# Shaping a minibinder for a TetR/AcrR family regulator

The target is a TetR/AcrR family transcriptional regulator from Rhodobacterales.

Target sequence: MNERSFSTGTRMAQANISEPPVQPDHRSVEILDGVRRAFSEKGFDGASMQDLARSCGMSVGNFYRYFPSKAAIVAALILRDLAEMEQSFRAILASDDPLSGLRATVRFRVSEASCIGEGQLWAEITAAALRKAEISAVTTHMEHEIVGYLTAIFAKVKGIDPEAARDRYYPQAMLIIMLVKSASMHPAENSVTQTRLTDLLLRTIDRTIDDVAADDLKGRTYA

Starting binder sequence: NPLGNTKEDIEFFEMHLRRNYEKKMRRVRFKFEVMGGKDLKQFRKDVREVKRQIRKLAKHLLGV

A model of the two together, with the target as the first chain:
Amino acid sequence: MNERSFSTGTRMAQANISEPPVQPDHRSVEILDGVRRAFSEKGFDGASMQDLARSCGMSVGNFYRYFPSKAAIVAALILRDLAEMEQSFRAILASDDPLSGLRATVRFRVSEASCIGEGQLWAEITAAALRKAEISAVTTHMEHEIVGYLTAIFAKVKGIDPEAARDRYYPQAMLIIMLVKSASMHPAENSVTQTRLTDLLLRTIDRTIDDVAADDLKGRTYA
Amino acid sequence: NPLGNTKEDIEFFEMHLRRNYEKKMRRVRFKFEVMGGKDLKQFRKDVREVKRQIRKLAKHLLGV
């Protein structure tokens, strides 16, 4: 779906994307929950396939039937996260005020990051991508898809086509992604200082969205 | 600012909170099942922690 919906962008990234992952069944979705727990506790490199299988209540042999490698597991986790994000983006695009929906969704994501340990997992996956091209390809695909969702919202709001919005607002979309990602990877603390940091992050994201909303479409091309 | 939320903002926050709660509870139930379905003390502790996280999010987002 998303791959066919985005006919633009870099051809190098599209050419590097392997076959779409096998559609997970109900069992593989539940197995991914066990895997997330194991990675959060032991790290990507620290969790063996035995550790992962044990977290899912499975023998190693049966676990390999679902996932032949840790890279395949990362791909499945990312694709599931993208599918959940797509549901949220569809709700935003269907609303009367897509920017309000976007602000609420981003505020939720940043606020959730202060409460969960999954930020460590994504930091571990990011580090693994530096060493393994297969993982890098999947994380690059994830970022490409999220940029597409954000710029599609901007396209609707500004009344311009999706490719023009992607070209013009890539920096704003990437900044939002970077700030939300940073919030998720920062250690969660129950403190006044952490609350003030979160509020500053949210205001910065809102200003970035405001800059898109206020853009007059006439002057940006020359800069 | 959560105190200035529109009706549409509140609807999006409630949707996200519900989805997050369902996802977290799915994970807690799966963990309990994988561990043999016997450790009720740990299961209740995990459920309480999910509820605590959701209430914290709701307070931050909705001012409740």
């Amino acid at each position: 779906m998303n791959e066919r919906s985005f006919s633009t962008g870099t051809r190098m990234a599209q050419a590097n994307i392997s076959e779409p992952p096998v559609q997970p069944d109900h069992r593989s979705v539940e197995i991914l929950d066990g895997v997330r727990r194991a990675f959060s506790e032991k790290g990507f490199d620290g969790a063996s396939m035995q550790d992962l299988a044990r977290s899912c209540g499975m023998s190693v042999g049966n676990f390999y039937r679902y996932f032949p490698s840790k890279a395949a597991i990362v791909a499945a986790l990312i694709l599931r996260d993208l599918a959940e994000m797509e549901q949220s983006f569809r709700a935003i695009l269907a609303s009367d005020d897509p920017l309000s929906g976007l602000r609420a969704t981003v505020r939720f994501r940043v606020s959730e990051a202060s409460c969960i340990g999954e930020g460590q997992l994504w930091a571990e996956i990011t580090a693994a991508a530096l060493r393994k091209a297969e993982i890098s390809a999947v994380t690059t695909h994830m970022e490409h898809e999220i940029v597409g969702y954000l710029t599609a919202i901007f396209a609707k709001v500004k009344g311009i086509d999706p490719e023009a919005a992607r070209d013009r607002y890539y920096p704003q979309a990437m900044l939002i992604i970077m700030l939300v990602k940073s919030a998720s990877m920062h250690p969660a603390e129950n403190s006044v200082t952490q609350t003030r940091l979160t509020d500053l992050l949210l205001r910065t994201i809102d200003r970035t969205i405001d800059d898109v909303a206020a853009d007059d479409l006439k002057g940006r091309t020359y800069a | 600012n959560p105190l200035g939320n529109t009706k549409e903002d509140i609807e999006f926050f409630e949707m996200h909170l519900r989805r997050n709660y369902e996802k977290k509870m799915r994970r807690v139930r799966f963990k309990f099942e994988v561990m043999g379905g016997k450790d009720l003390k740990q299961f209740r502790k995990d459920v309480r922690e999910v509820k605590r996280q959701i209430r914290k999010l709701a307070k931050h987002l909705l001012g409740v």

All structures and changes in binding described here come from computation, not from measurement.

## Design 1: F12→T

What happens when F12, on the binder's first helix, becomes a small, polar threonine?

Result: The design is less likely to bind, by the model. The phenylalanine ring rests against target A91, I92, S95 and G101, mostly small residues that leave room for a large side chain. With threonine the binder cannot be placed reliably, perhaps because that room goes unfilled. The starting design remains the incumbent.

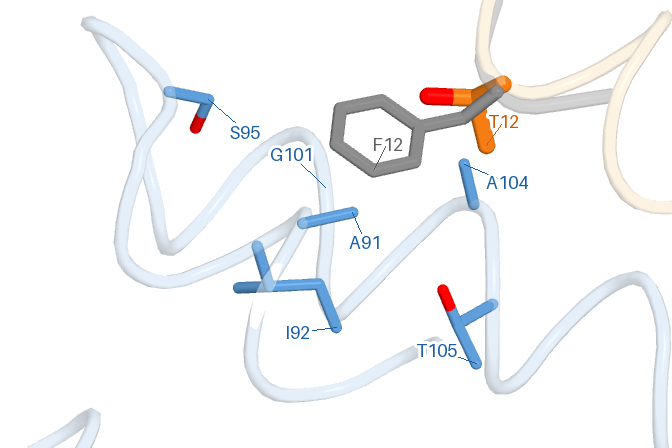
F12→T laid onto the earlier pose near target A91, I92, S95 and G101, with the old side chain gray, the new one orange and target residues blue. The close-ups each come from a single predicted structure, whose polar contacts are dashed; the text follows the consensus of the predictions, so the two can differ.

## Design 2: L17→Y

Can binder L17, further along the same helix, grow into a tyrosine?

Result: The calculation disfavors the mutation. Leucine lies against target F108, a natural hydrophobic pairing. The tyrosine variant has no dependable modelled position, so we can only infer that its longer, rigid side chain crowds the target's ring. L17 stays.

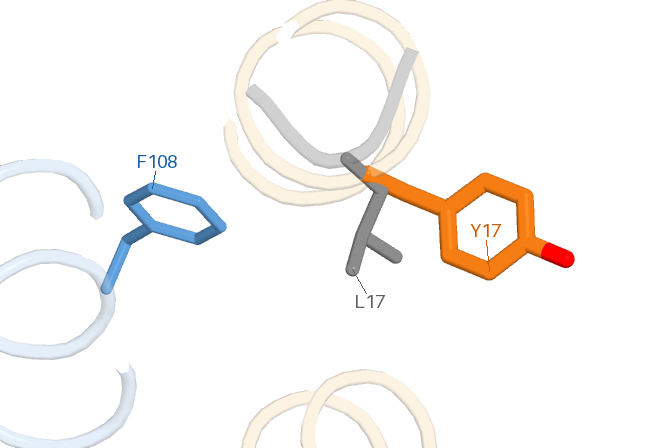
L17→Y overlaid on the earlier pose beside target F108.

## Design 3: F30→R

How does arginine fare in place of F30, late in the binder's first helix?

Result: This is a predicted loss. The ring covers target E30, G34 and C56. Arginine might seem a good partner for that glutamate, but no convincing complex emerges. A flat, nonpolar face probably suits the glycine and cysteine better than a flexible charge does.

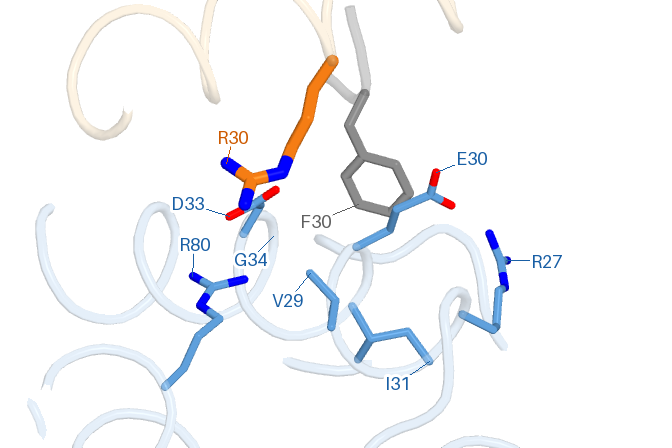
F30→R laid onto the earlier pose near target E30, D33 and G34.

## Design 4: F12→V

What if binder position 12 takes valine, which is shaped like threonine but has no hydroxyl?

Result: Valine is expected to reduce affinity relative to the incumbent. Where phenylalanine spans the patch around target A91 and I92, this variant leaves the binder's placement uncertain. Polarity alone therefore seems unlikely to explain the threonine outcome.

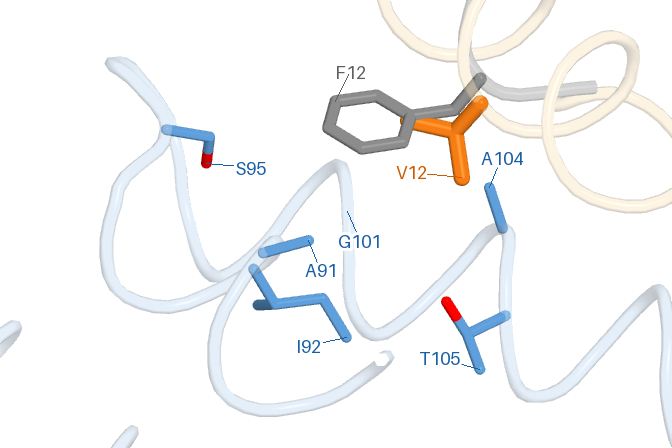
F12→V with target A91, I92, S95 and G101.

## Design 5: F12→I

And isoleucine, one carbon larger than valine?

Result: It too is disfavored by the calculation, and F12 stays. No trustworthy arrangement replaces the ring's contacts around target I92 and G101. Threonine, valine and isoleucine all branch close to the backbone, so their shape, their smaller size or both could be responsible.

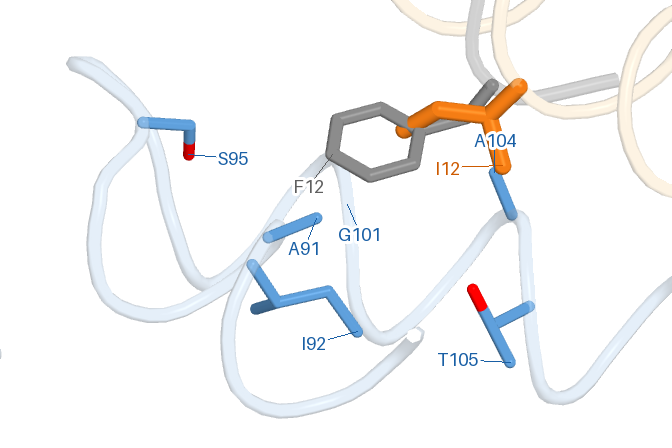
F12→I with target A91, I92, G101 and A104.

## Design 6: N20→L

Midway along the binder's first helix, what comes of trading polar N20 for leucine?

Result: The trade brings a predicted gain. Asparagine touches target F108 and hydrogen-bonds to target E112, whereas leucine gives up the bond and nestles against both. A nonpolar, helix-friendly side chain plausibly suits the F108 ring better.

Elsewhere, binder K56 gains a hydrogen bond to the backbone of target C115, while binder K24 loses its salt bridge to target E112 and binder F30 its contact with target G34. The N20→L design becomes the incumbent.

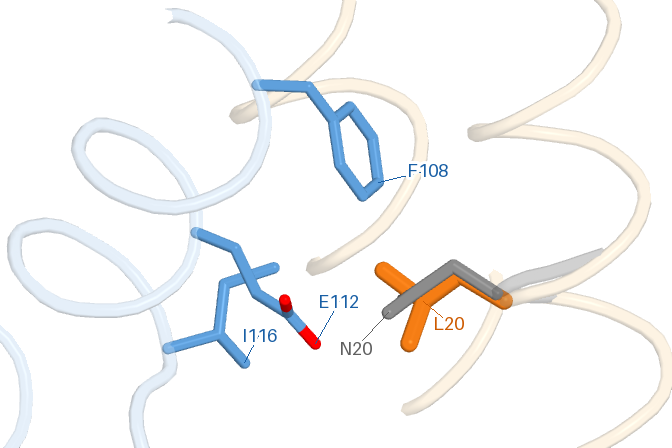
N20→L with target F108, E112 and I116.

## Design 7: H16→F

With L20 in place, can phenylalanine stand in for binder H16, one turn away?

Result: The model finds this design far less likely to bind. Histidine sits against target T105 and F108 and hydrogen-bonds to T105. Phenylalanine offers a ring without the nitrogens for that bond, which may be why the variant has no reliable placement.

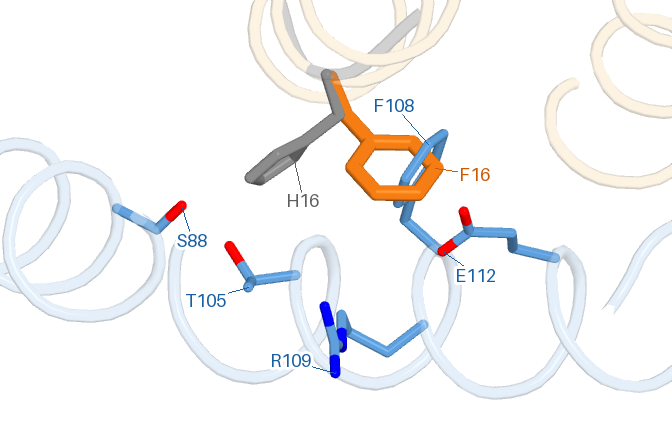
H16→F overlaid on the earlier pose near target S88, T105 and F108.

## Design 8: L17→Y

How does tyrosine at binder position 17 behave now that position 20 is leucine?

Result: The predicted loss against the incumbent is large. Leucine's contact with target F108 again gives way to an uncertain complex. The same direction in both backgrounds suggests that tyrosine itself fits this site poorly.

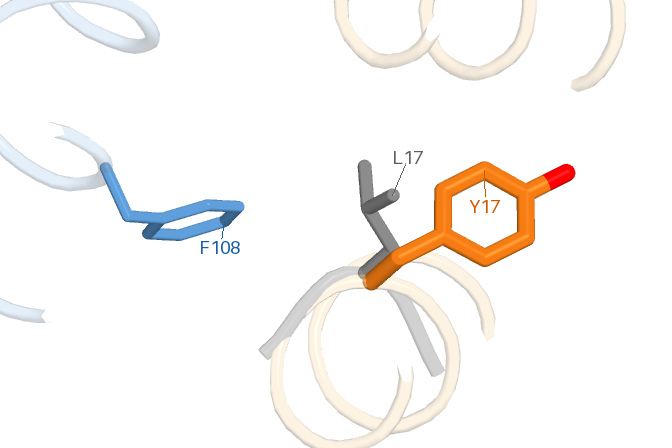
L17→Y laid onto the incumbent's pose beside target F108.

## Design 9: L61→K

On the binder's second helix, what follows when L61 becomes a charged lysine?

Result: Predicted binding is essentially unchanged, and the incumbent stands. Leucine's packing against target R107, F108 and S111 is replaced by a backbone hydrogen bond to R107. Binder H60 also gains a backbone hydrogen bond there, and binder T6 bonds to target S100. Binder F13 shifts from target A104 to F108, and binder M15 leaves target A91. These gains and losses may simply cancel.

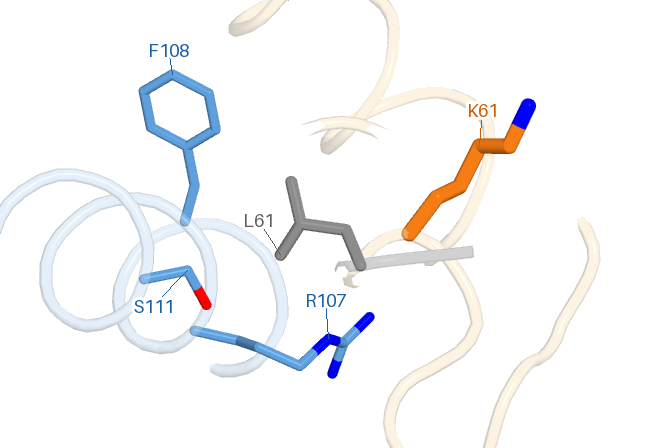
L61→K with target R107, F108 and S111.

## Design 10: K23→M

Suppose K23, on the binder's first helix, becomes methionine, similarly long but neutral. Which way does the prediction move?

Result: The mutation is expected to reduce affinity. Lysine forms a salt bridge with target E84, which methionine cannot do, and the variant finds no convincing position. The charge appears to matter, and K23 is retained.

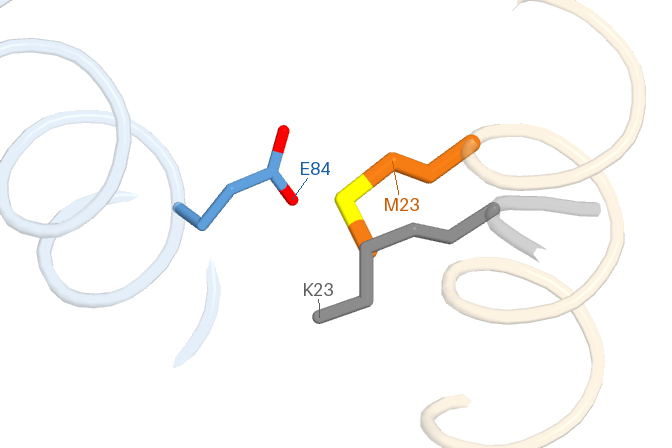
K23→M beside target E84.

## Design 11: D9→E

What does one extra methylene do when D9, early in the binder's first helix, becomes glutamate?

Result: The calculation strongly favors it. Aspartate hydrogen-bonds to target S100, while glutamate instead lies against target A104. Binder E8 gains contact with target D97 and a hydrogen bond to its backbone, and binder F30 regains target G34. Glutamate's longer reach and greater preference for helices may seat this end better. The incumbent is now D9→E/N20→L.

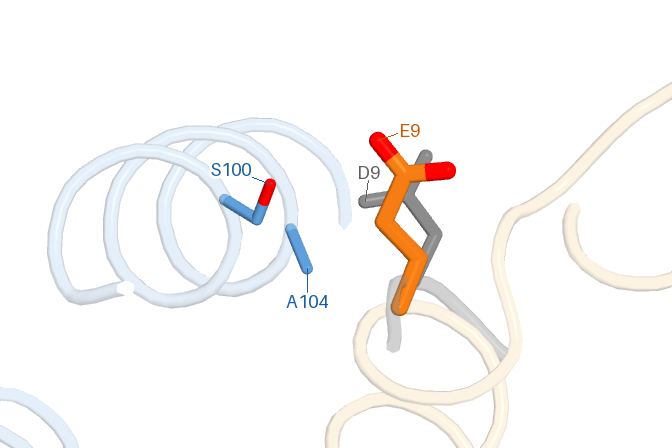
D9→E with target S100 and A104.

## Design 12: F13→H

One turn further on, how does histidine compare with binder F13?

Result: By the model, the design is less likely to bind. Both rings touch target A104 and R107, and binder E9 even adds a contact with target S100, so the contacts do not explain the outcome. Histidine's greater polarity is one possible cost.

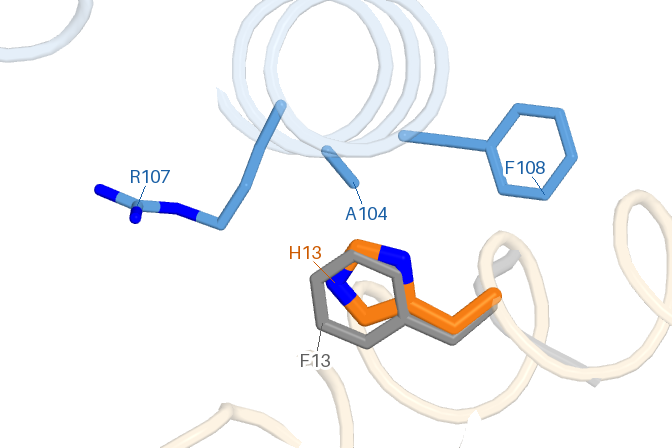
F13→H with target A104, R107 and F108.

## Design 13: F12→L

Leucine branches further from the backbone than isoleucine and suits helices well. Can it replace binder F12?

Result: A large loss is predicted. In the incumbent, phenylalanine reaches target A91, I92, S95, G101 and A104, of which leucine keeps only A104. Binder E8 also loses its hold on target D97, and binder E9 leaves target A104. Branching near the backbone cannot explain every substitution here, so the likelier common cause is the missing broad ring.

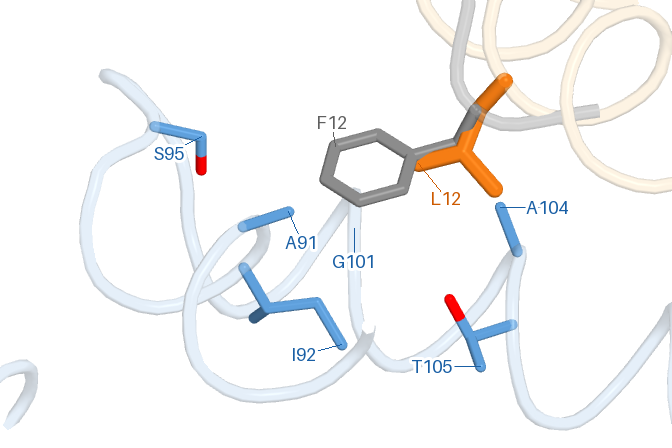
F12→L with target A91, I92, S95, G101 and A104.

## Design 14: H16→I

What about an aliphatic side chain, isoleucine, at binder position 16?

Result: It is expected to reduce affinity sharply. Histidine's fit against target T105 and F108 gives way to a complex that cannot be modelled with confidence. Isoleucine and phenylalanine differ in shape, yet neither can hydrogen-bond to target T105, which points to that bond as a probable requirement.

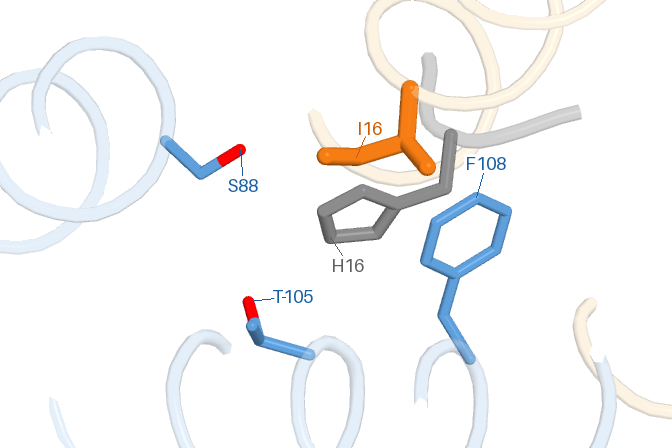
H16→I with target S88, T105 and F108.

## Design 15: K31→I

Near the end of the binder's first helix, what is the effect of turning K31 into isoleucine?

Result: The design is disfavored by the calculation. Lysine lies along target R37 despite their like charges, whereas isoleucine only grazes target S55. Binder F30 picks up target I31, but binder R19 loses its hydrogen bond to the target E84 backbone, and binder K24 its salt bridge with target E118. Lysine's length may be what counts here.

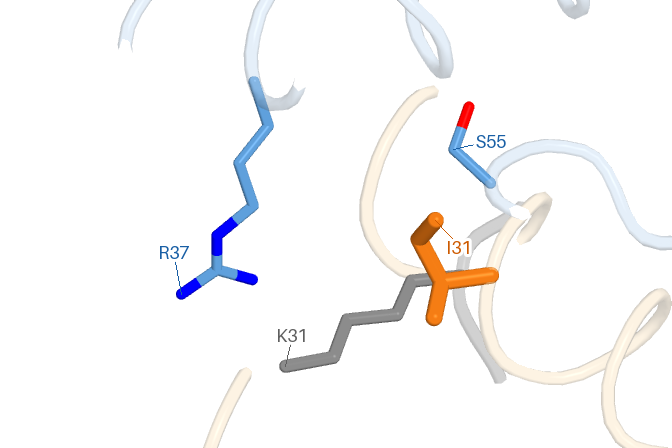
K31→I with target R37 and S55.

## Design 16: F30→R

How does arginine at binder position 30 fare in the D9→E/N20→L background?

Result: The model makes binding much less likely. Phenylalanine still covers target E30, G34 and C56 in the incumbent, and arginine again yields no dependable complex. The mutations elsewhere on the helix apparently do not make this ring dispensable.

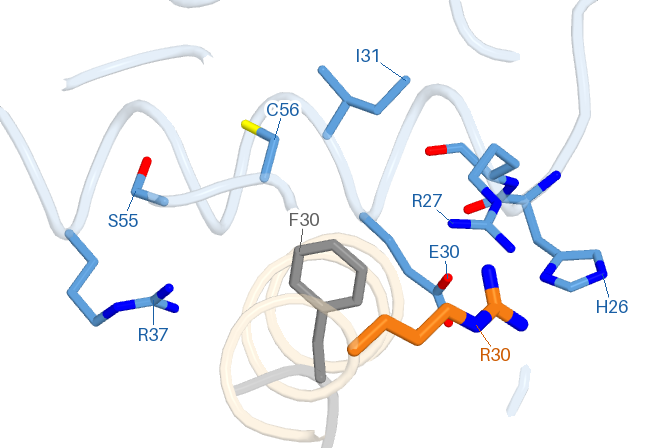
F30→R overlaid on the earlier pose near target E30, R37 and C56.

## Design 17: E8→T

Back near the start of that helix, what if binder E8 shrinks to a neutral threonine?

Result: The mutation is expected to enhance affinity. Glutamate hydrogen-bonds to target S95 and the D97 backbone, but also holds its negative charge close to that aspartate. Threonine sits against target D97 and S100 without those bonds, and binder K56 loses its bond to the target C115 backbone. Relief from repulsion plausibly outweighs these losses. T8 joins the incumbent.

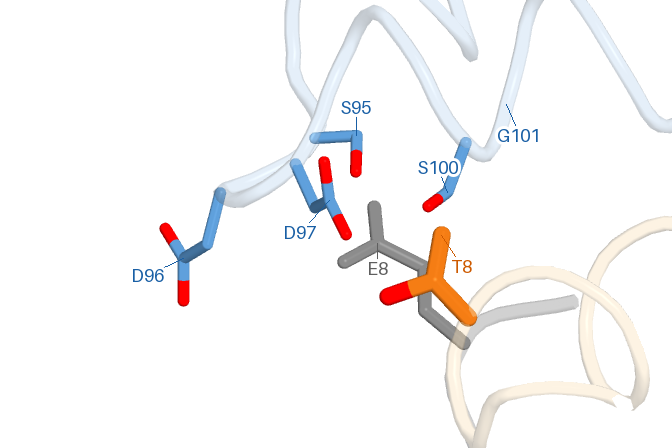
E8→T with target S95, D97 and S100.

## Design 18: E49→K

Does reversing the charge of E49, on the binder's second helix, make a difference?

Result: The calculation shows no clear preference. Neither glutamate nor lysine keeps a steady contact with the target, which probably explains the indifference. The incumbent keeps E49.

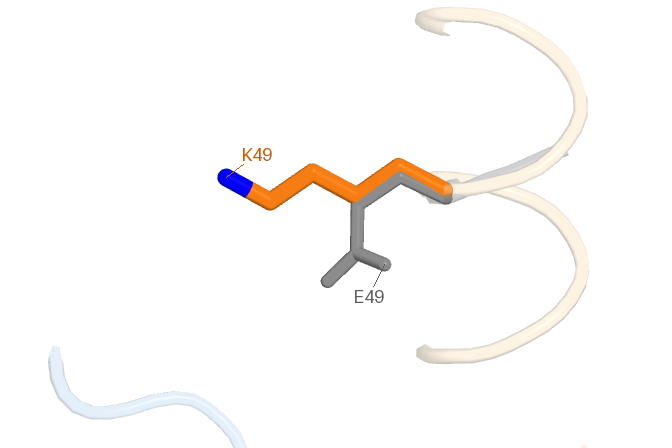
E49→K, with no target residue near enough to be drawn.

## What this target wants from a binder

The best design of the series is E8→T/D9→E/N20→L. Its interface is modelled with confidence, and it is predicted to be far more likely to bind than the start.

Final binder sequence: NPLGNTKTEIEFFEMHLRRLYEKKMRRVRFKFEVMGGKDLKQFRKDVREVKRQIRKLAKHLLGV

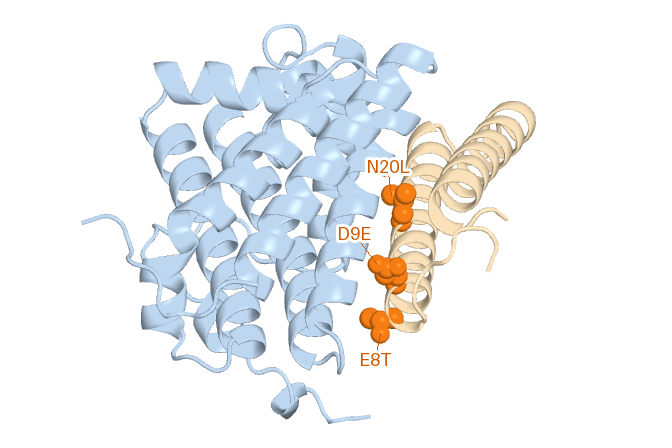
The whole final complex, with the target pale blue, the binder pale orange and the side chains of E8→T/D9→E/N20→L as orange spheres.

The predictions favor a first helix anchored by well-separated aromatic rings: binder F12 over target A91, I92, S95 and G101, and binder F30 over target E30, G34 and C56. Between them, binder L17 and L20 meet target F108, binder F13 rests on target A104 and R107, and binder H16 combines packing with a hydrogen bond to target T105.

Around this core, the calculation prefers a small, neutral threonine at binder position 8 beside target D97, glutamate at 9 reaching target A104, a positive charge at 23 facing target E84, and a long lysine at 31 along target R37. The second helix adds contacts around target S111 and C115, though it tolerates lysine at binder position 61 and, away from the interface, at 49.

In the binder, the predictions argue against smaller, nonaromatic residues at 12, histidine at 13, purely nonpolar side chains at 16, tyrosine at 17, removal of the charge at 23, arginine at 30 and isoleucine at 31. Added hydrophobicity is favored at position 20 but disfavored at 16, 23 and 31, so each side chain is best chosen for the particular patch it faces.